The target was an HPt domain-containing protein, with this sequence: MGDEKHLSIIRTSYLRDLQIQFQKEVTELIDIYLHDAKRKIANLHKALLDANYANYIGAVRELRLRSVDVGAIQFSYRCLQLEIAVQEMRLEFIKELTSLLESEFVAVQLALEHLKASKSQKGSYLIKEYS

The starting antibody Fv, numbered sequentially along each chain, was: VH: EVQLVESGGGLVQPDGSLRLSCAVSGYTIIDSDVINWIRQTPGKGLEWVASVYGSGLKFYNPSVKGRITISRDGSKNTFYLQMNSLRAEDTAVYYCAKEEPLGIPPALEVWGQGTLVTVSS VL: DIQLTQSPSSLSASVGDRVTITCRASKSLNYFDINLLNWYQQKPGRAPKLLIYAASNLQSGVPSRFSGSGSGTDFTLTISSLQPEDFATYYCQQNILFTSTFGQGTKVEIK

Predicted structure:
């Protein structure tokens, strides 16, 4: 009961489908996603600093697609809003949306690390509450 | 279950002020959550008034420019709609509604029952 | 900004009829193959109820006689066999970039 809120952050059926598709351990898939997402967020900041909106929208699009893959649906919607803001030349929203995206990514990372710890622990320990 | 309850409606004279409340129960609002105020008049149907994010970001319909402000009671689960310089056209049932991330995009799934504001001469 | 125009403004139909309601947007609502349009039902004295999200996805608990279709600027809500409980007003809604707009509504009356 207590973890249903984390399920709204990560739709775990997506990770199972991804695991089946690539035949990899879910912990490895999470590590790949987190490493890639952190790099993409850093590229996003550089593109914004440089006013390079072509690179900005490209990085955000890839982040959206990879986040759907791991079931981070709300985070993917934030990425979509950023893509729309650039496409519509509504650049005044980009600072606020980037701030929200960064805050939401912290929650995504926490949820994925929690899931990773749960899969690494064989059943008999409850050592990863409140991760 | 998430529940929203509006209160604070009533009869008010033109140019008066009124503060509406939206109390959220069964769920603690996080930064990415969005509470919307929607009003309904017989002649105009549903009209979006304002949105507030759990983070404090706020957005307003241009039609209420400068007369309406939205706020949150500190970190609590109560949101306010302060309405000033009220006009007859502000007479409506006022709803608060919460976005739910059903997929992309989110939609207004959870609604309160509404509170009536009447601006009369 | 983005205007939504519903047609018709009202209609009367018999139980069992197929009913269609249209919503036209002043600007395309298709972004990256996602149609940012929702449909709501409102019965008298009640808050609106979500029927359809993202143009065509049926909300849980909504009868299968309701369906949504369309893309870009033109969207349709269909009731395949009208029931007495479908007497209501129907609204389309868009929520692009922190703003939200509703159509003016379509009132459906049962003969």
């Amino acid at each position: 009961m207590g973890d249903e809120k984390h399920l709204s952050i990560i739709r775990t059926s997506y990770l199972r489908d991804l695991q089946i598709q690539f035949q990899k351990e879910v912990t490895e898939l999470i590590d790949i996603y987190l490493h890639d997402a952190k790099r993409k967020i850093a590229n996003l900041h550089k593109a914004l600093l440089d006013a390079n909106y072509a690179n900005y929208i490209g990085a955000v699009r890839e982040l959206r697609l990879r986040s759907v893959d791991v079931g981070a649906i709300q985070f993917s919607y934030r990425c979509l809003q950023l893509e729309i803001a650039v496409q519509e030349m509504r650049l005044e929203f980009i600072k606020e949306l980037t701030s929200l995206l960064e805050s939401e990514f912290v929650a995504v990372q926490l949820a994925l690390e929690h899931l990773k710890a749960s899969k690494s622990q064989k059943g008999s320990y409850l050592i990863k509450e409140y991760s | 279950e998430v529940q929203l309850v509006e209160s604070g409606g009533g009869l008010v004279q033109p140019d008066g002020s009124l503060r509406l409340s939206c109390a959220v129960s069964g769920y603690t609002i996080i930064d990415s959550d969005v509470i919307n105020w929607i009003r309904q008049t017989p002649g105009k149907g549903l009209e979006w008034v304002a949105s507030v994010y759990g983070s404090g970001l706020k957005f307003y319909n241009p039609s209420v420019k400068g007369r309406i402000t939205i706020s949150r009671d500190g970190s609590k689960n109560t949101f306010y709609l302060q309405m000033n310089s009220l006009r007859a056209e502000d007479t409506a049932v006022y709803y608060c509604a919460k976005e739910e991330p059903l997929g992309i995009p989110p939609a207004l799934e959870v609604w309160g029952q509404g509170t009536l504001v009447t601006v009369s001469s | 900004d983005i205007q939504l125009t519903q047609s018709p403004s009202s209609l009367s139909a018999s139980v069992g009829d197929r009913v269609t309601i249209t919503c036209r947007a002043s600007k395309s609502l298709n972004y990256f193959d996602i149609n940012l349009l929702n449909w709501y039902q409102q019965k008298p004295g009640r808050a609106p109820k979500l029927l359809i999200y993202a143009a065509s996805n049926l909300q849980s608990g909504v009868p299968s006689r309701f369906s949504g279709s369309g893309s870009g600027t033109d969207f349709t809500l269909t009731i395949s066999s009208l029931q007495p409980e479908d007497f209501a007003t129907y609204y389309c809604q868009q929520n692009i970039l922190f703003t939200s707009t509703f159509g003016q509504g379509t009132k459906v009356e049962i003969k």

Every structure here was a computed model, and every binding outcome a prediction rather than a measurement.

The first design combined VH S32K and Y53V with VL I96F and F98N, and was predicted to weaken binding greatly. In the starting antibody, VH Ser32 and Tyr53 had rested against target Glu104 and Leu100, respectively, while VL Ile96 met target Ile84 and VL Phe98 met target Phe93 and Leu97. The variant could not be placed reliably on the target. Disturbing these largely hydrophobic contacts was a plausible cause, though no single mutation could be blamed.

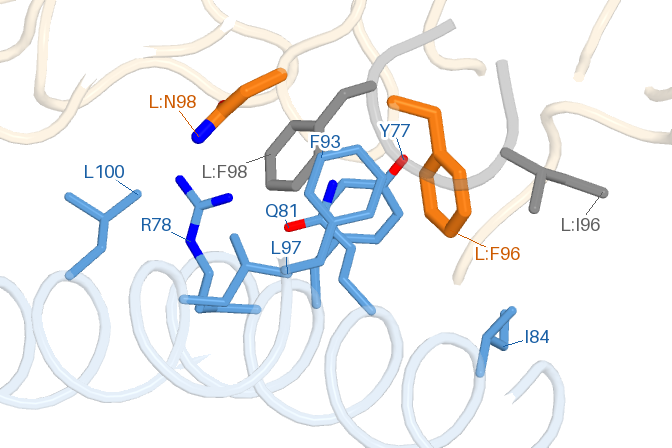
VL F98N and I96F near target Ile84, Phe93 and Leu97, with old side chains in gray, new ones in orange and target residues in blue. The close-ups each come from a single predicted structure, whose polar contacts are dashed; only those that persist from model to model count as bonds in the text.

Pairing VH Y53F and G103P with VL L36N and I96E underperformed the starting antibody in silico. VH Phe53 kept the contact with target Leu100, but VL Glu96 only grazed target Ile84, suggesting that a carboxylate suited this nonpolar neighbor poorly. The binder also shifted, and VL Tyr31 lost its hydrogen bond to target Glu88.

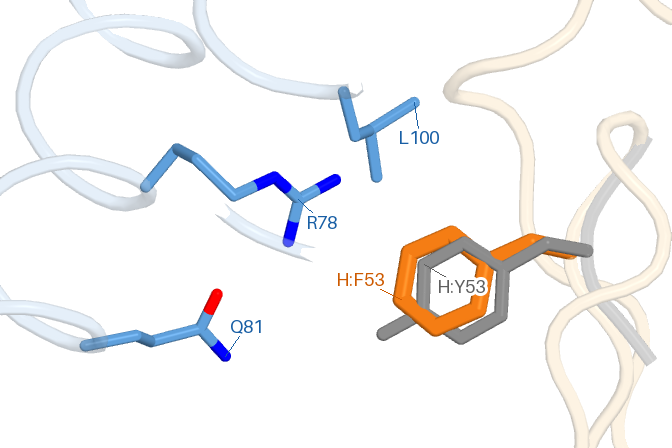
VH Y53F beside target Arg78, Gln81 and Leu100.

VH P101D, a single mutation in CDR-H3, was predicted to diminish binding sharply. The proline had lain against target Gln74 and hydrogen-bonded through its backbone to target Arg11. With aspartate, no dependable binding arrangement emerged. Proline restricts backbone rotation, so it may have held the loop in a shape that fitted the target.

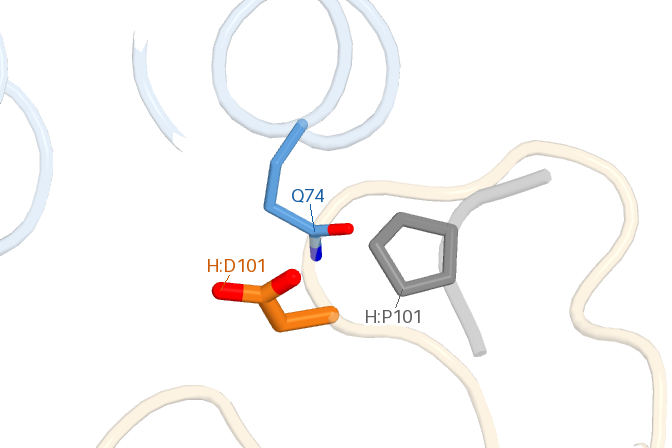
VH P101D near target Gln74, with the variant overlaid on the earlier design's pose.

A design carrying VH I29F, F59E, P101A and E109D was predicted to weaken binding. The antibody settled in a different orientation, where VH Ala101 merely brushed target Gln74 and lacked the bond to target Arg11. This again fitted a structural role for the proline, although the accompanying mutations could have contributed.

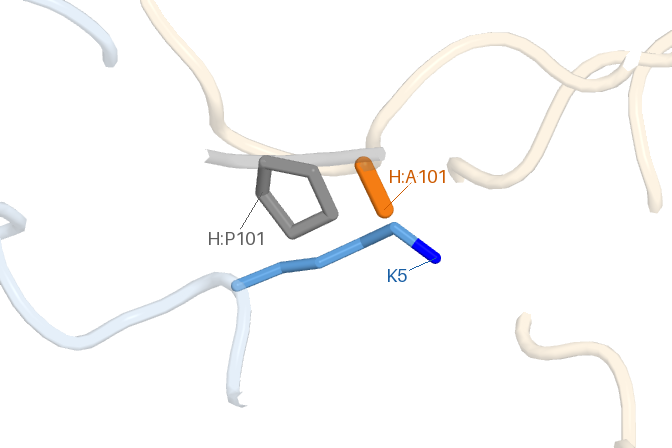
VH P101A and target Lys5, with the old binder superimposed on the new pose.

VL K27H, in CDR-L1, left predicted binding essentially unchanged. The lysine had formed a salt bridge with target Glu88, whereas the shorter, mostly neutral histidine found no lasting partner. That bridge apparently contributed little, as is common for charge pairs that compete with water.

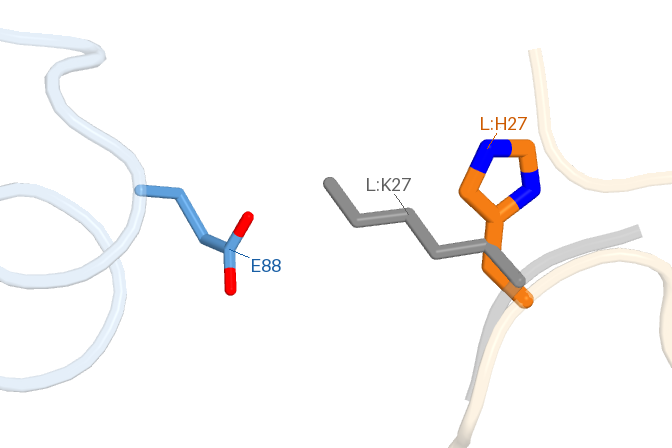
VL K27H alongside target Glu88.

Together, VH G26R and VL N95L performed about as well as the starting antibody in silico. Neither new side chain engaged the target steadily, and VL Asn95 had only skimmed target Tyr77, so there was probably little to lose. The starting antibody remained the current lead.

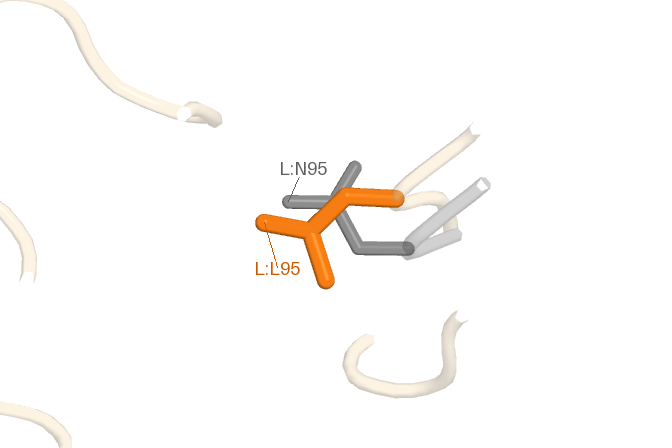
VL N95L, with no target residue near enough to be drawn.

Combining VH Y27Q and P105L with VL F32K and L97M was predicted to diminish binding. VH Pro105 had sat against target Tyr77, VL Phe32 against target Leu80 and Glu83, and VL Leu97 among target Ile84, Ala85, Arg90 and Phe93. The antibody docked differently: VH Leu105 met target Leu7, VL Lys32 met target Val68, and VL Met97 kept only target Ile84. Altering several nonpolar contacts at once probably undermined the original fit.

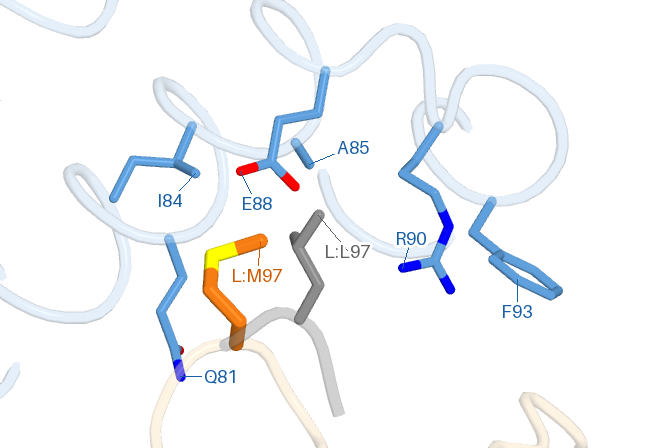
VL L97M among target Ile84, Ala85, Arg90 and Phe93.

VH F59K, in CDR-H2, was predicted to strengthen binding. The phenylalanine had hardly reached target Phe93, while the lysine formed a salt bridge with target Glu96. Trading an underused aromatic ring for a complementary charge seemed to outweigh a lost contact between VL Leu97 and target Arg90. This design became the current lead.

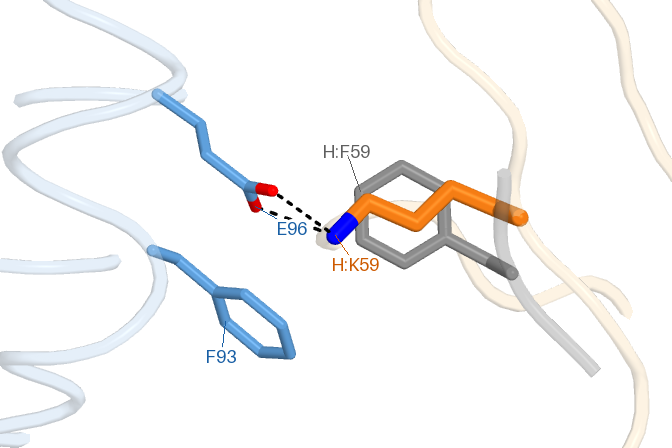
VH F59K next to target Phe93 and Glu96.

VH P105G, in CDR-H3, underperformed the current lead by a wide margin in silico. The proline ring had pressed against target Tyr77, and the glycine variant had no well-defined position on the target. Proline sits well against aromatic rings and stiffens a loop, so glycine likely removed both a contact surface and a restraint on loop shape.

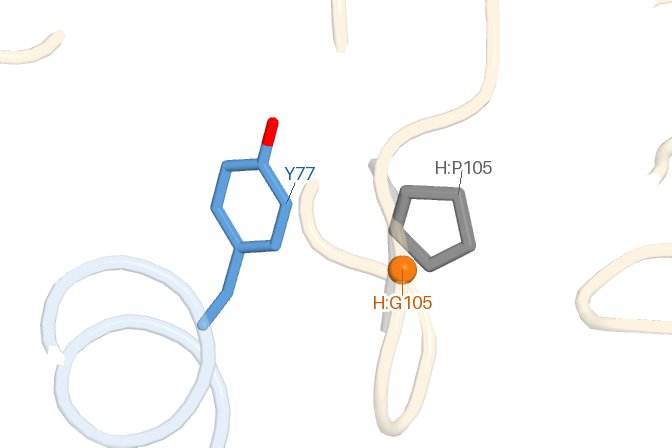
VH P105G beside target Tyr77.

The next design joined VH L57M and P101E to VL Y31R and N95K, and was predicted to weaken binding. Several new contacts looked reasonable: VH Met57 touched target Glu96 as well as Leu100, VH Glu101 hydrogen-bonded to target Gln74, and VL Arg31 replaced a hydrogen bond to target Glu88 with a salt bridge. However, the backbone bonds from VH position 101 to target Arg11 and from VL position 95 to target Tyr77 disappeared, as did the VL Lys27 salt bridge. Losing the proline was a plausible cost, though it was not isolated here.

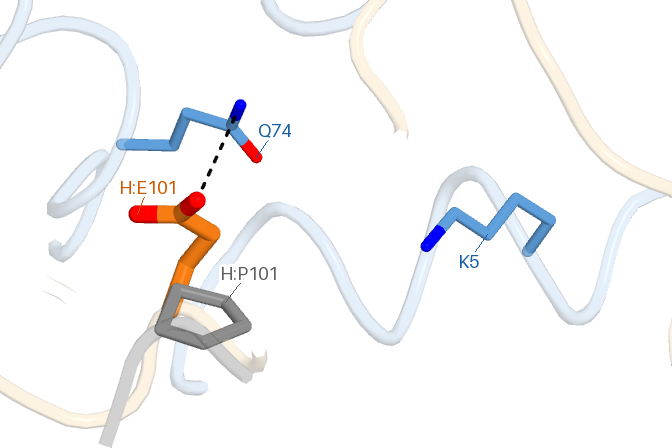
VH P101E near target Lys5 and Gln74.

VH S32G together with VL N95D was predicted to boost binding. In CDR-H1, the serine's contact with target Glu104 gave way to a hydrogen bond between the glycine backbone and target Arg78, and neighboring VH Asp31 reached target Ser103. Removing the side chain may have let the loop approach more closely. In CDR-L3, Asp95 kept the asparagine's backbone bond to target Tyr77, while VL Leu97 regained target Arg90 and VL Ile96 lost target Ile84. Either mutation could have helped, and both were carried into the current lead.

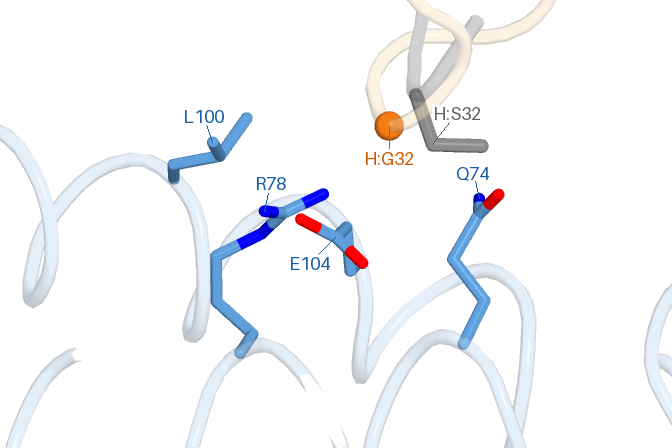
VH S32G with target Gln74, Arg78, Leu100 and Glu104.

Adding VH I30Y, D33S and K59P with VL F32G gave a design that underperformed in silico. VH Pro59 could not maintain the salt bridge to target Glu96, and VL Gly32 gave up the phenylalanine's contacts with target Leu80, Glu83, Ile84 and Gln87. These losses seemed the likeliest causes. The CDR-H1 changes were smaller: Tyr30 kept target Ile9 while exchanging Lys5 for Ala107, and VH Ser33 lost a faint contact with target Gln74.

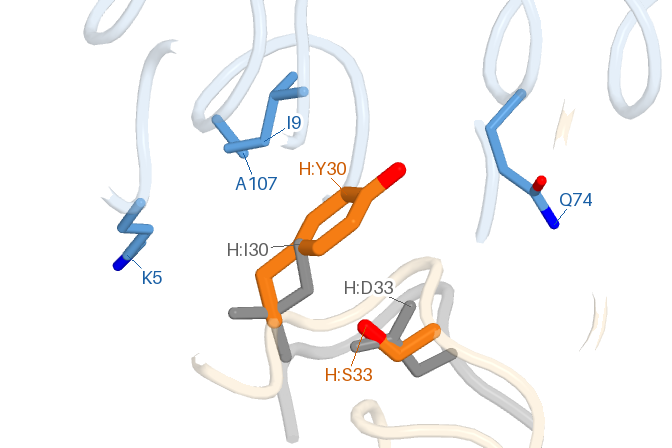
VH I30Y and D33S near target Lys5, Ile9, Gln74 and Ala107.

VH I29F and I30G made no appreciable difference to predicted binding. Removing VH Ile30 sacrificed its close fit with target Lys5 and Ile9, and VH Phe29 only brushed that lysine. Meanwhile, the backbone of VH Thr28 gained a hydrogen bond to target Lys5, and VL Ile96 returned to target Ile84. Gains and losses apparently balanced, and the current lead was kept.

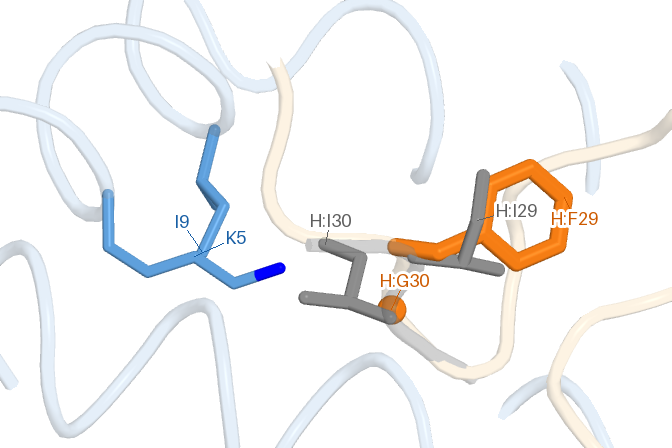
VH I30G and I29F beside target Lys5 and Ile9.

When VH I29F was paired instead with the reversion VH G32S, the design was predicted to diminish binding. Position 29 made no stable contact before or after. The restored serine again lay against target Glu104, at the expense of the backbone bond to target Arg78. This supported a benefit from glycine at VH position 32, although an indirect effect of the phenylalanine could not be excluded.

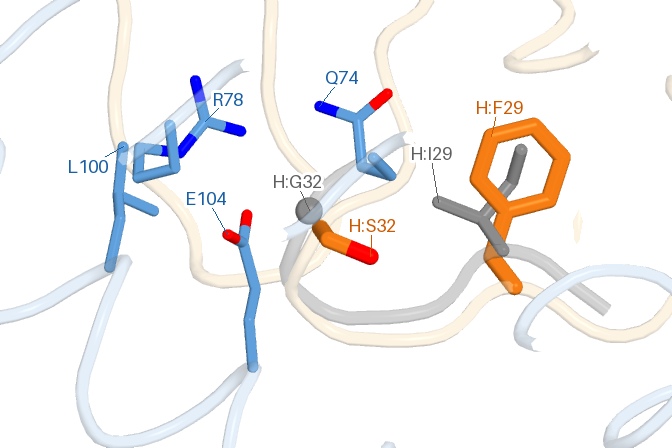
VH G32S and I29F with target Gln74, Arg78, Leu100 and Glu104.

VH S55L with VL L97D was predicted to weaken binding severely. VH Ser55 had scarcely touched target Leu100, but VL Leu97 had nestled among target Ile84, Ala85, Arg90 and Phe93. The antibody moved to another arrangement, with VL Asp97 forming a salt bridge to target Arg11 and VH Leu55 meeting target Arg66 and Asp69. Burying a charge in the original, mostly nonpolar patch was probably costly, and the new contacts did not appear to compensate.

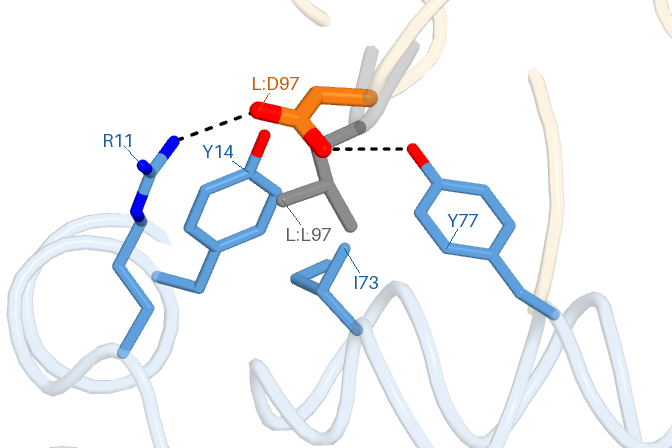
VL L97D with target Arg11, Tyr14, Ile73 and Tyr77, the old binder overlaid on the new pose.

A design with VH I30G, G103L, I104M and A107G outperformed the current lead in silico. In CDR-H3, Ile104 had touched target Ser76 and Tyr77, and the longer, flexible methionine also reached target Arg64 and Leu80. VH Leu103 stayed at the margin, and VH Gly107 made no lasting contact. VH Gly30 again surrendered the isoleucine's contacts, while target Lys5 gained a backbone hydrogen bond with VH Thr28 and a salt bridge with VH Asp33. The backbones of VH Pro101 and target Gln74 also formed a hydrogen bond. Broader packing and added polar bonds plausibly shared the credit, and all four mutations were kept.

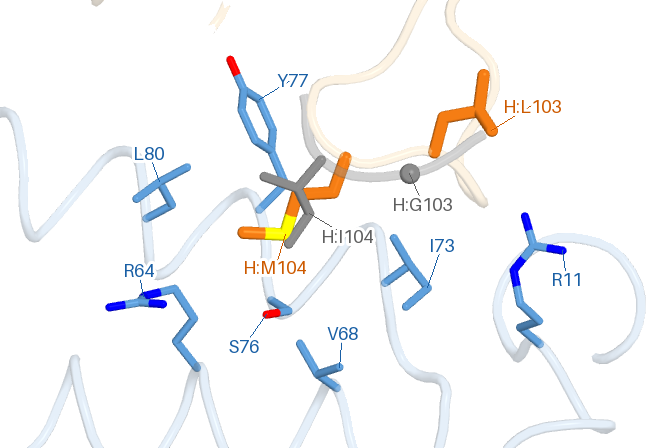
VH I104M and G103L near target Arg11, Arg64, Ile73, Ser76, Tyr77 and Leu80.

VL F98Y, in CDR-L3, was predicted to diminish binding greatly. The phenylalanine had rested against target Phe93 and Leu97. With just one added hydroxyl, the antibody reoriented, placing the tyrosine against target Arg64, Val68, Ser76 and Tyr77, with a hydrogen bond to the serine. The original hydrophobic site may have offered that hydroxyl neither room nor a bonding partner.

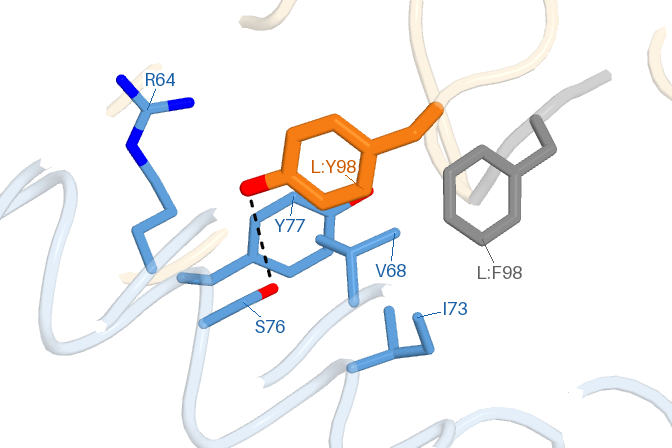
VL F98Y with target Arg64, Val68, Ser76 and Tyr77, the old binder superimposed on the new pose.

The best design overall carried VH I30G, S32G, F59K, G103L, I104M and A107G together with VL N95D, and it far outperformed the starting antibody in silico. Its sequence was: VH: EVQLVESGGGLVQPDGSLRLSCAVSGYTIGDGDVINWIRQTPGKGLEWVASVYGSGLKKYNPSVKGRITISRDGSKNTFYLQMNSLRAEDTAVYYCAKEEPLLMPPGLEVWGQGTLVTVSS VL: DIQLTQSPSSLSASVGDRVTITCRASKSLNYFDINLLNWYQQKPGRAPKLLIYAASNLQSGVPSRFSGSGSGTDFTLTISSLQPEDFATYYCQQDILFTSTFGQGTKVEIK

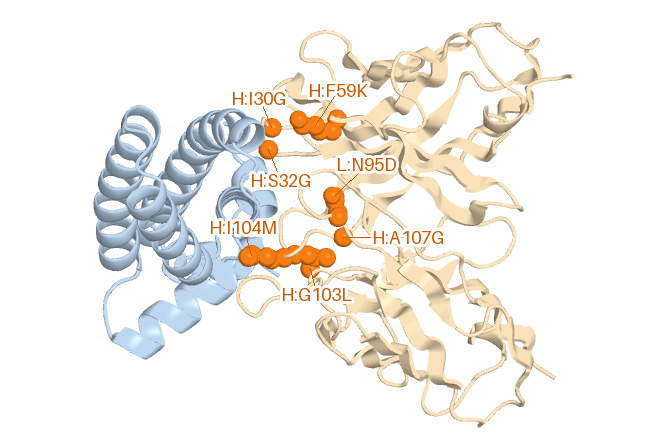
The whole final complex, with the target in pale blue, the binder in pale orange and side chains that differ from the start as orange spheres.

The predictions favored a binder that covered the nonpolar parts of the target's helices with nonpolar side chains: VL Leu97 against target Ile84, Ala85 and Phe93, VL Phe98 against target Phe93 and Leu97, and VL Phe32 against target Leu80 and Ile84. In CDR-H3, they favored prolines at 101 and 105, facing target Gln74 and Tyr77, and in CDR-H2 a lysine at 59, opposite target Glu96. Glycine at VH 32, whose backbone bonded to target Arg78, and a long hydrophobic side chain at VH 104 also appeared useful, though each was tested only alongside other mutations. VL position 27 tolerated losing its salt bridge. The models argued against replacing either of those prolines, adding even a hydroxyl at VL 98 and, less directly, placing acidic residues at VL 96 or 97 or stripping the ring from VL 32.